# Heavy-Chain and Light-Chain Changes in an Antibody Fv against a Streptomyces Lrp/AsnC Family Transcriptional Regulator

Target, an Lrp/AsnC family transcriptional regulator from Streptomyces (possibly one domain of it): MIRGYTAVIEDSRAGMLQAFIEIRLLGATDSDEIEGIAESIPEIEESHSIAGTSDALLKLRVRDVKHLQQVINAVRRTGKVEGTKTFIIMNTWTRATARAGTP

Starting antibody Fv, the first reference, with each chain numbered sequentially from 1: VH: EVQLVESGGGLVQPGGSLRLSCVASGLTSNEYQMSWVRQAPGKGLEWVSAIVMETGTTYYSDSVKGRFTISRDSSMNTLYLQMDSLRVEDTAVYFCARGFVDILNGIPLLEFDFKYWGQGTLVTVSS VL: QSVVTQPPSVSAAPGQKVTISCSGGSFGDDNNEVSWYQQLPGTAPKLLIYDNDERASGIPDRFSGSKSGTSATLDITGLQTGDEADYYCGTWDNSLHTGVFGGGTKLTVL

Predicted starting complex, target first:
């Protein structure tokens, strides 16, 4: 754990951490396995199949950086990926509206 | 299937240089780390150096820092180890190995789970 | 500098259980997960266990691992003559940014 990560986490400790994990499936692993990964890890709230060099972007919620590392390890234990890119969400803006038509 | 093949080993005098190569096949991404691990005759395993393929970040054991340089050719999935100022104690079979990495906000977090190994190439440093 | 210690050798008869120990200060950090490797004579190492207790693909369940504090163990049950090999534990030390193997344990099946 680098001190930089620790400082960020302490500043946001009052709330849950949110993160994205970007994954690329190993070899012949198919896209149905992305859903299996997400279903097997309760902290994962969303799974997005994406175009480009990666196969999926997983959105998750955890208590702290230690819990985030446990989720990354859970993704690793599936044997479906050889590495991950993880992005801690520093801030979220959502178009908040009480009107119909907002997701 | 992932396969790793090392080459470039041989006999070299102390103070000399040698460049090892590791060619990987069967890879679908650059989201992994590659390491060199060596084993002197009759001895145990020693981790030597690592590179994170996506970021190019490098790591070295204290025993080789300043003398060895790890690098890669991402377009060919080839890993290199340039070994300069070789010493007799560098005599070993050199393996390349592939392991997991998580890149957390650009900072690599390596794991010691080398699932894929080459068969090794022998480097002998002797007069 | 991180040091990981293993007994130099262990032995047991076919069908028996053997436990190989491994210890080091680097293991005290929960983020430094322990891996175990088998090296048959004249071959490259083979990953057995990673993340302290997770078996690699294709490894039979008679191999199991654990980690507690600064110590880790590899258990092999139903010992077979083909299990005669050198066994290494190791970790990535996140504080030192270095990989560390134990000195290795030679398993003899008698």
């Amino acid at each position: 754990m680098i001190r930089g990560y620790t400082a960020v986490i302490e500043d946001s400790r009052a709330g849950m951490l949110q993160a994205f994990i970007e994954i690329r499936l190993l070899g012949a692993t198919d896209s149905d396995e992305i859903e299996g990964i997400a279903e097997s890890i309760p902290e994962i709230e969303e799974s997005h199949s994406i175009a480009g060099t990666s196969d999926a972007l997983l959105k998750l919620r955890v208590r702290d950086v230690k819990h985030l590392q446990q989720v990354i390890n859970a993704v690793r234990r599936t044997g479906k990926v050889e590495g991950t890119k993880t992005f801690i969400i520093m801030n979220t803006w959502t178009r908040a509206t009480a009107r119909a038509g907002t997701p | 299937e992932v396969q790793l093949v090392e080459s470039g080993g041989g006999l070299v005098q102390p103070g000399g240089s040698l460049r090892l190569s590791c060619v990987a096949s069967g890879l679908t991404s650059n989201e992994y780390q590659m390491s060199w691990v060596r084993q002197a005759p009759g001895k145990g395993l020693e981790w030597v150096s690592a590179i994170v393929m996506e970021t190019g970040t490098t790591y070295y054991s204290d025993s080789v820092k300043g003398r060895f340089t790890i690098s890669r050719d991402s377009s060919m999935n080839t890993l290199y180890l340039q070994m300069d100022s070789l010493r007799v104690e560098d005599t070993a079979v050199y393996f390349c190995a592939r392991g997991f990495v998580d890149i957390l906000n650009g900072i690599p977090l390596l794991e010691f789970d080398f699932k894929y190994w080459g068969q090794g190439t022998l480097v002998t440093v002797s007069s | 500098q991180s040091v990981v210690t293993q007994p130099p050798s262990v032995s047991a008869a076919p069908g028996q259980k053997v436990t190989i120990s491994c210890s080091g200060g680097s293991f005290g950090d929960d983020n430094n997960e322990v891996s175990w490797y088998q090296q048959l004579p004249g071959t490259a190492p083979k990953l057995l266990i990673y993340d302290n207790d997770e078996r690699a693909s294709g490894i039979p369940d008679r191999f199991s691992g654990s980690k507690s504090g600064t110590s880790a163990t590899l258990d092999i049950t139903g010992l077979q003559t083909g299990d005669e090999a050198d066994y290494y534990c190791g970790t990535w030390d996140n504080s030192l940014h270095t990989g560390v193997f134990g000195g290795g344990t030679k398993l003899t099946v008698l």

Every structure and every binding outcome described here was computed, not measured in a laboratory.

## 1. Heavy-chain F100H and V101T

The first variant carried two neighboring changes in CDR-H3, F100H and V101T. Computed binding went down by a large margin, so the reference was kept. In the reference, heavy-chain Phe100 lay against target Arg76, Glu82, Gly83 and Thr84, while Val101 paired backbone to backbone with target Thr84. In the variant, neither new residue could be placed reliably. Histidine is smaller and more polar than phenylalanine, which may have suited this contact poorly, but the two changes were made together and their effects cannot be separated.

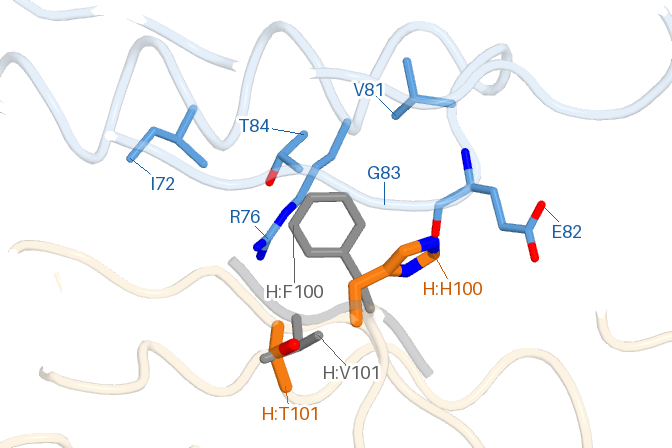
Heavy-chain F100H and V101T are shown with the old side chains in gray, the new ones in orange, and target Ile72, Arg76, Val81, Glu82, Gly83 and Thr84 in blue. Each close-up shows one of several predicted models, with close polar atoms joined by dashes; some don't hold up in repeat predictions, and the text doesn't count them.

## 2. Heavy-chain Y116W

Late in CDR-H3, Y116W replaced one large aromatic residue with another. The variant performed about level with the reference in silico and was not adopted. Heavy-chain Tyr116 had made only slight contact with target Leu26 and Glu82; Trp116 sat more firmly against Leu26. Heavy-chain Ser29 and Arg98 also gained hydrogen bonds to Glu82. These additions brought no clear predicted benefit, and the contacts do not say why.

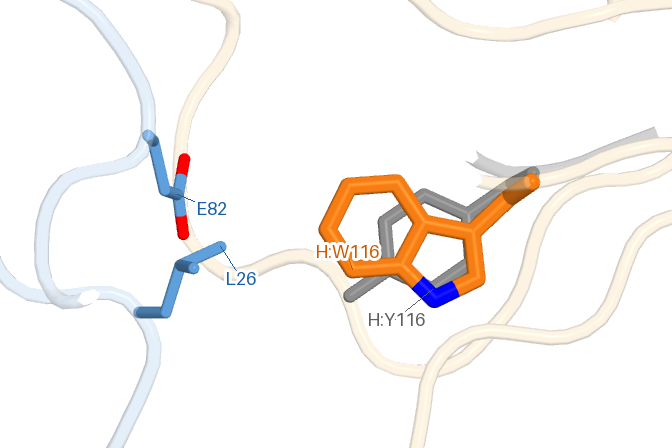
Heavy-chain Y116W is shown with target Leu26 and Glu82.

## 3. Heavy-chain F100Y and N105L

This variant returned to position 100 with F100Y and added N105L, further along CDR-H3. It underperformed the reference in silico by a wide margin, and neither change was kept. Heavy-chain Asn105 had paired through its backbone with target Thr86, and its side chain had hydrogen-bonded to the backbone of Ile88. Neither Tyr100 nor Leu105 had a dependable modelled position. Leucine cannot make the side-chain hydrogen bond that asparagine made, which may have contributed, but the share due to each change is unknown.

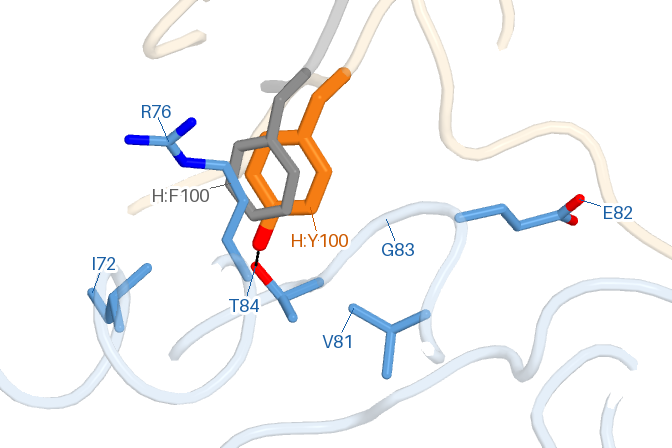
Heavy-chain F100Y is shown with target Ile72, Arg76, Val81, Glu82, Gly83 and Thr84.

## 4. Heavy-chain Y116F

Y116F removed only the hydroxyl group from heavy-chain Tyr116. Computed binding was essentially unchanged, and the reference stayed in place. Phe116 settled against target Leu26, much as Trp116 had. Elsewhere, heavy-chain Phe100 gained contact with Val81, while the backbone hydrogen bond from heavy-chain Thr28 to Arg24 disappeared. Tyrosine, tryptophan and phenylalanine ranked alike here, so this position appears tolerant of aromatic exchange.

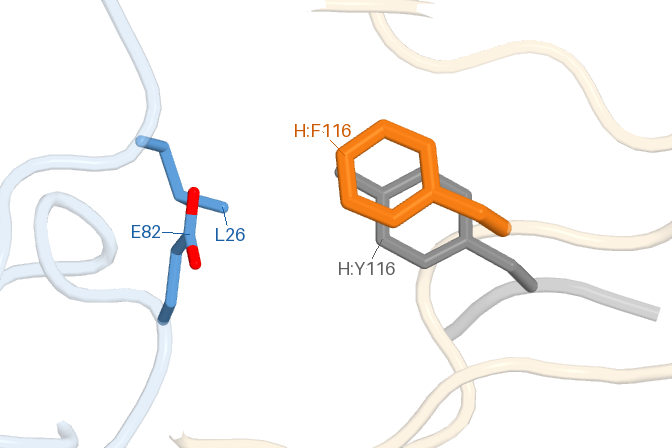
Heavy-chain Y116F is shown with target Leu26 and Glu82.

## 5. Heavy-chain E31I and I103Q

Two changes came together: E31I in CDR-H1 and I103Q in CDR-H3. The variant outperformed the reference in silico, and both changes were carried forward. Heavy-chain Glu31 had been close to target Glu22, which has the same negative charge, although it also hydrogen-bonded to Ser54. Ile31 kept the backbone pairing with Gly83 and the contacts with Gly83 and Lys85, and added contact with Thr84. At position 103, the backbone pairing with Thr84 and Thr86 and the contact with Lys85 were the same before and after. Relief of the repulsion between like charges is a plausible reason for the gain, though the pair does not isolate it.

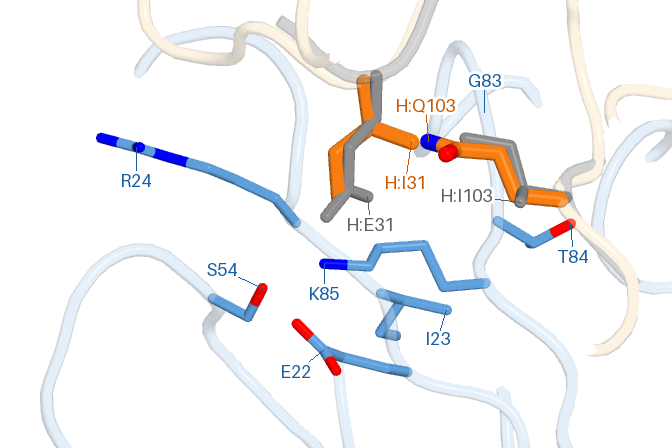
Heavy-chain E31I and I103Q are shown with target Glu22, Ile23, Arg24, Ser54, Gly83, Thr84 and Lys85.

## 6. Heavy-chain F100W

On the new reference, F100W was tried alone. Computed binding went down sharply, and the change was dropped. Heavy-chain Trp100 still touched target Arg76, Glu82, Gly83 and Thr84, and it gained Val81, but it lost the contact with Ile72 that Phe100 had made. Heavy-chain Arg98 also lost its packing against Glu82. Tryptophan is bulkier than phenylalanine and may have fitted less well, yet the contact changes look too modest to account for so large a drop.

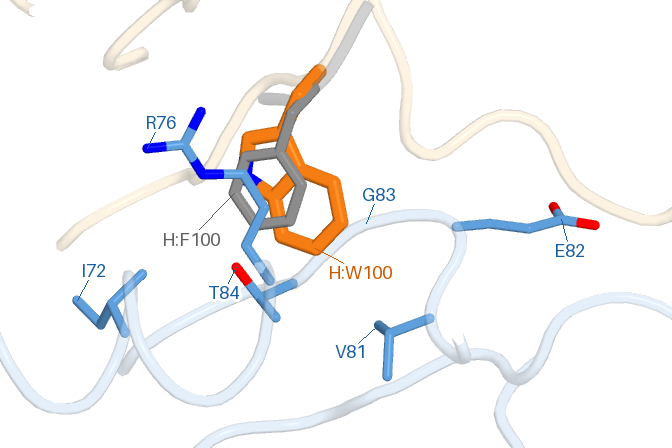
Heavy-chain F100W is shown with target Ile72, Arg76, Val81, Glu82, Gly83 and Thr84.

## 7. Heavy-chain G99N and D113E

G99N and D113E altered two CDR-H3 positions at once. The variant fell far below the reference in silico and was rejected. Heavy-chain Gly99 had only brushed target Glu82, and Asn99 held no steady contact. Glu113 preserved the salt bridge that Asp113 had made with Arg76. Two other salt bridges were lost, however: heavy-chain Arg98 with Glu82, and light-chain Asp30 with Lys66. Losing those charge pairs may have hurt, but which change caused the damage is unresolved.

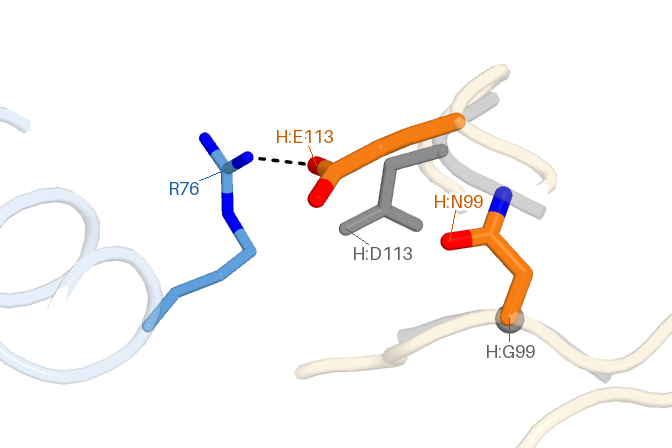
Heavy-chain G99N and D113E are shown with target Arg76.

## 8. Light-chain S95Q

S95Q lengthened a polar side chain in CDR-L3. Predicted binding held about steady, and the reference did not change. Neither light-chain Ser95 nor Gln95 made a lasting contact with the target, which fits the flat result. Light-chain Asp51, in CDR-L2, did lose its hydrogen bond and packing with target Asn73, without a clear predicted cost.

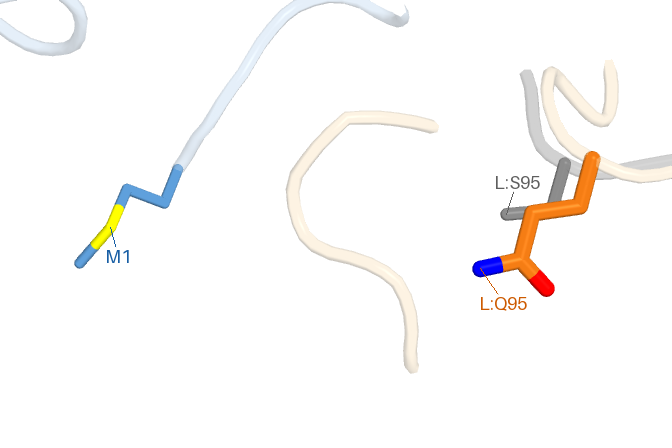
Light-chain S95Q is shown with target Met1.

## 9. Heavy-chain Q103I and E111P

Q103I restored the starting residue at heavy-chain position 103, and E111P was introduced nearer the end of CDR-H3. Together they left computed binding roughly where it was, so neither was adopted. Ile103 repeated all the contacts of Gln103 with target Thr84, Thr86 and Lys85. Pro111 still touched Arg76 but, being uncharged, lost the salt bridge that Glu111 had formed. A gain at one position could have offset a loss at the other, but this variant cannot show whether it did.

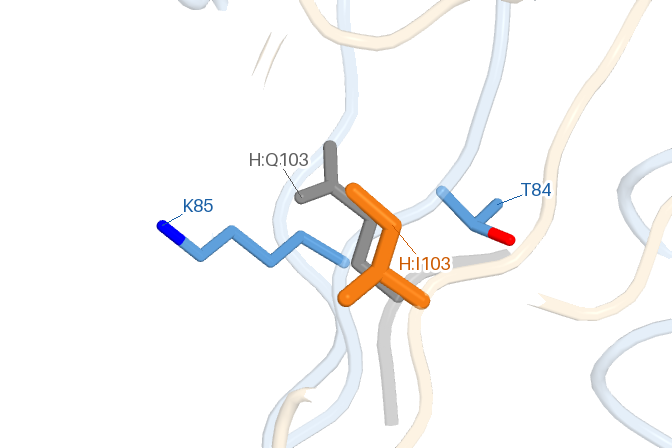
Heavy-chain Q103I is shown with target Thr84 and Lys85.

## 10. Heavy-chain R98Q and D113N

R98Q and D113N each replaced a charged CDR-H3 residue with a neutral, polar one. The variant underperformed the reference in silico, and both changes were discarded. Heavy-chain Arg98 had packed against target Glu82 and formed a salt bridge with it; Gln98 kept only marginal contact. Asp113 had formed a salt bridge with Arg76, and Asn113 scarcely reached it. The loss of two opposite-charge pairs is a reasonable explanation, although the contribution of each is unknown.

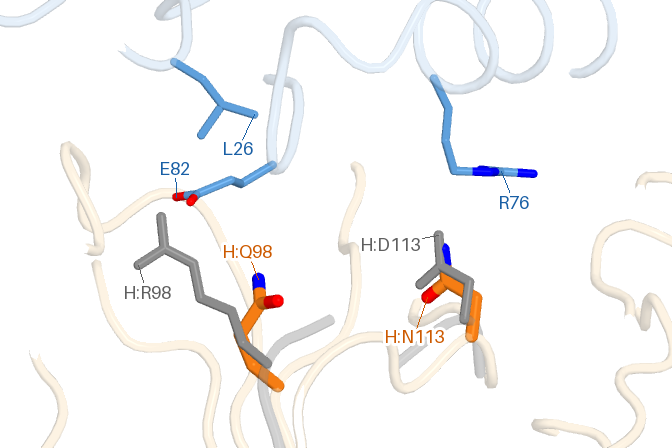
Heavy-chain R98Q and D113N are shown with target Leu26, Arg76 and Glu82.

## 11. Heavy-chain R98L and light-chain E54W

This variant joined R98L in heavy-chain CDR-H3 with E54W in light-chain CDR-L2. Computed binding went up, and both changes entered the reference. Heavy-chain Leu98 gave up the salt bridge with target Glu82 but kept packing against it, which Gln98 had not done. Light-chain Trp54 likewise lost a salt bridge, with Arg77, while its broad aromatic side chain stayed against that residue. Heavy-chain Lys115 gained a salt bridge with Glu82, which may have made up for the charge lost at position 98. Credit for the gain belongs to the pair.

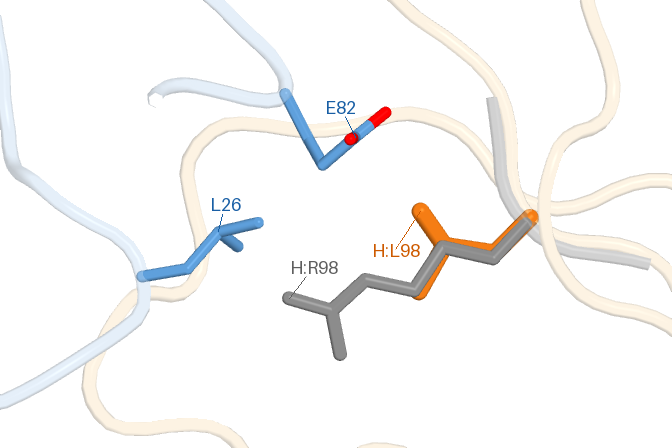
Heavy-chain R98L is shown with target Leu26 and Glu82.

## 12. Heavy-chain F100W and light-chain W54E

F100W was tried again on the updated reference, this time with light-chain W54E, which reversed the recent change. The variant underperformed by a large margin in silico, and the reference was retained. Heavy-chain Trp100 again lost contact with target Ile72 while keeping its other neighbors. Light-chain Glu54 regained its salt bridge with Arg77. Since F100W alone had already produced a large predicted drop, this result says little about light-chain position 54.

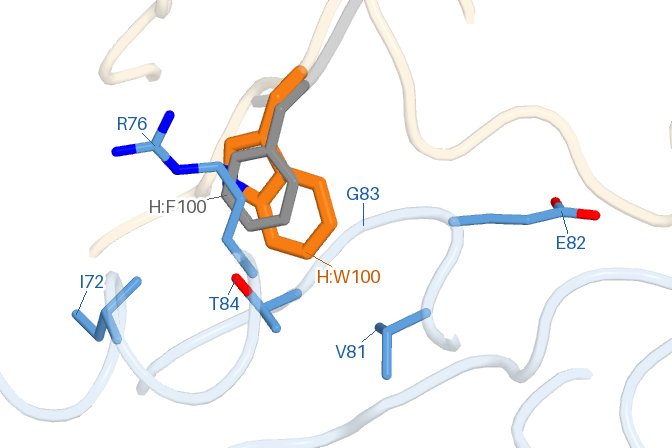
Heavy-chain F100W is shown with target Ile72, Arg76, Val81, Glu82, Gly83 and Thr84.

## 13. Heavy-chain L104V and N105D

L104V and N105D made two small alterations side by side in CDR-H3. Computed binding went down, and neither was kept. Heavy-chain Leu104 had packed against target Thr86 and Ile88; the shorter Val104 reached only Ile88. Asp105 kept the backbone pairing with Thr86 but lost the side-chain hydrogen bond to the backbone of Ile88. Both losses could have mattered, and the variant does not rank them.

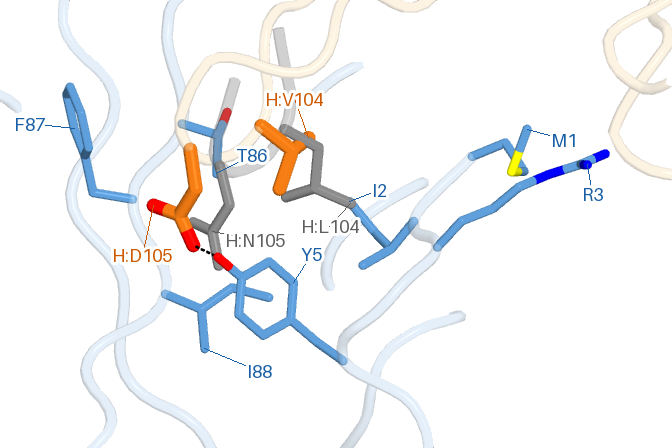
Heavy-chain L104V and N105D are shown with target Met1, Ile2, Arg3, Tyr5, Thr86, Phe87 and Ile88.

## 14. Heavy-chain Y32W and D113Y

Y32W in CDR-H1 was combined with D113Y in CDR-H3. The variant ranked far below the reference in silico, which therefore stood. Heavy-chain Trp32 gained contact with target Leu26 and a hydrogen bond to Glu82. Tyr113 touched Arg76 but, lacking a negative charge, could not keep the salt bridge of Asp113. Heavy-chain Ile31 also lost its backbone pairing with Gly83. These losses may have outweighed the gains, but the two changes remain entangled.

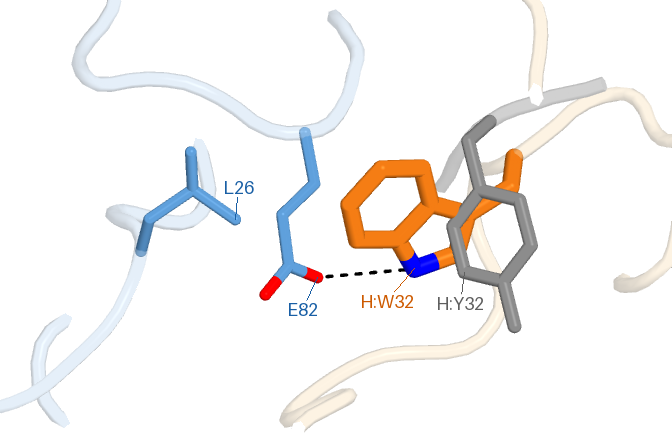
Heavy-chain Y32W is shown with target Leu26 and Glu82.

## 15. Heavy-chain N105Q

N105Q was tested alone, extending the side chain while keeping its amide group. It matched the reference closely in silico and was not carried forward. Heavy-chain Gln105 maintained the backbone pairing with target Thr86 and the side-chain hydrogen bond to the backbone of Ile88, and added contact with Phe87 and Ile88. Keeping the amide probably preserved what mattered, while the extra contact brought no clear predicted gain.

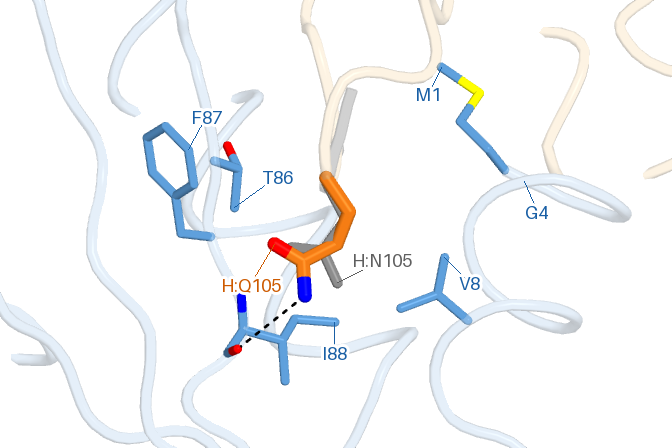
Heavy-chain N105Q is shown with target Met1, Gly4, Val8, Thr86, Phe87 and Ile88.

## 16. Heavy-chain Q103I

Q103I was now made by itself, again restoring the starting isoleucine. This variant outperformed the reference in silico, and Ile103 was carried forward. Its contacts with target Thr84, Thr86 and Lys85 matched those of Gln103. Light-chain Tyr50 gained a side-chain hydrogen bond to the backbone of Arg76, while heavy-chain Val101 lost a backbone pairing with Glu82. The listed contacts do not clearly explain the improvement.

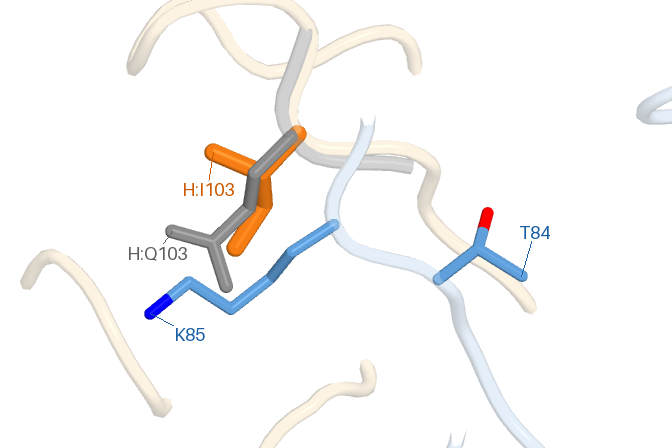
Heavy-chain Q103I is shown with target Thr84 and Lys85.

## 17. Heavy-chain F100M and D113S

The last variant paired F100M with D113S, both in CDR-H3. Computed binding dropped steeply, and the reference stood. Heavy-chain Met100 kept contact with target Arg76 only, losing Ile72, Glu82, Gly83 and Thr84. Ser113, small and uncharged, made no steady contact, so the salt bridge with Arg76 was lost. Both losses are plausible contributors, but they were not tested apart.

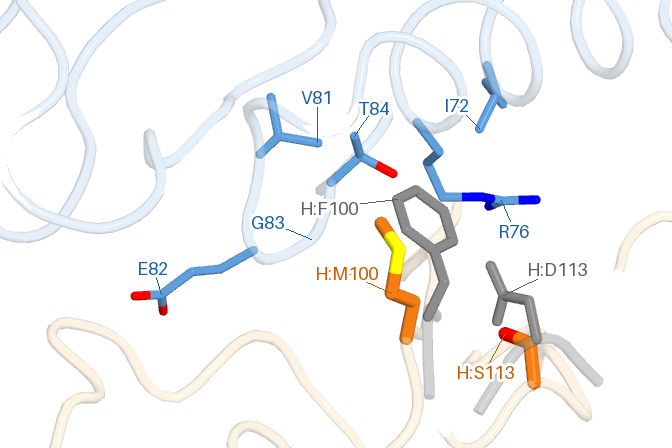
Heavy-chain F100M and D113S are shown with target Ile72, Arg76, Val81, Glu82, Gly83 and Thr84.

## The final design

The best design was the reference set by variant 16. It differs from the start by heavy-chain E31I and R98L and light-chain E54W, with heavy-chain position 103 back to isoleucine. Its computed binding was far better than that of the starting antibody.

Final antibody Fv: VH: EVQLVESGGGLVQPGGSLRLSCVASGLTSNIYQMSWVRQAPGKGLEWVSAIVMETGTTYYSDSVKGRFTISRDSSMNTLYLQMDSLRVEDTAVYFCALGFVDILNGIPLLEFDFKYWGQGTLVTVSS VL: QSVVTQPPSVSAAPGQKVTISCSGGSFGDDNNEVSWYQQLPGTAPKLLIYDNDWRASGIPDRFSGSKSGTSATLDITGLQTGDEADYYCGTWDNSLHTGVFGGGTKLTVL

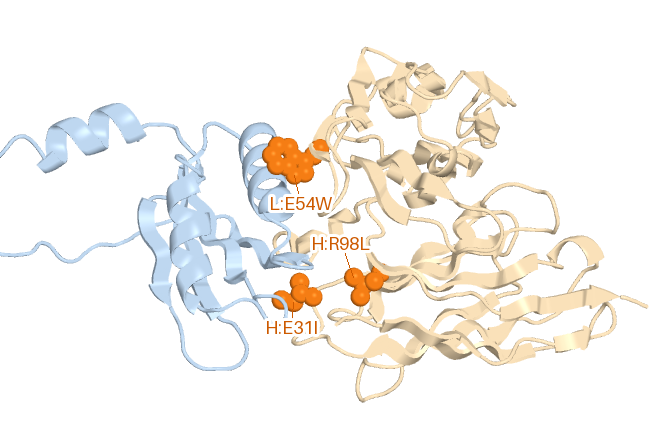
The whole final complex is shown with the target in pale blue, the binder in pale orange, and the side chains that differ from the start as orange spheres.

## What this target wants from a binder

The predictions favor a CDR-H3 that runs along the target strand from Gly83 to Ile88, supported by CDR-H1 and the light chain. Heavy-chain Phe100 is the clearest requirement: tryptophan alone brought a large predicted loss, and histidine, tyrosine and methionine fared as badly in combinations. At position 105, an amide side chain seems suitable, since glutamine matched asparagine, whereas leucine and aspartate appeared only in losing pairs. Leu104 is best left alone, though its shortening was never tested separately.

Target Arg76 and Arg77 favor negative or aromatic partners. Heavy-chain Asp113 is worth keeping: all four replacements came in losing pairs, even glutamate, which kept the salt bridge. Glu111 also pairs with Arg76, but its value is less certain. Light-chain Trp54 against Arg77 is promising, though its gain was shared with R98L.

Near target Glu82, heavy-chain Leu98 did well in its pair, so packing may be able to replace a salt bridge there. At heavy-chain position 31, near Glu22, the predictions favor isoleucine over a negative charge, again from a paired change. Isoleucine at position 103 was favored when tested alone in the later reference. Heavy-chain position 116 tolerates different aromatics, and light-chain position 95 offers little leverage.

The main things to avoid are replacing Phe100, removing negative charge opposite Arg76 without compensation, and assuming that an added contact means better predicted binding.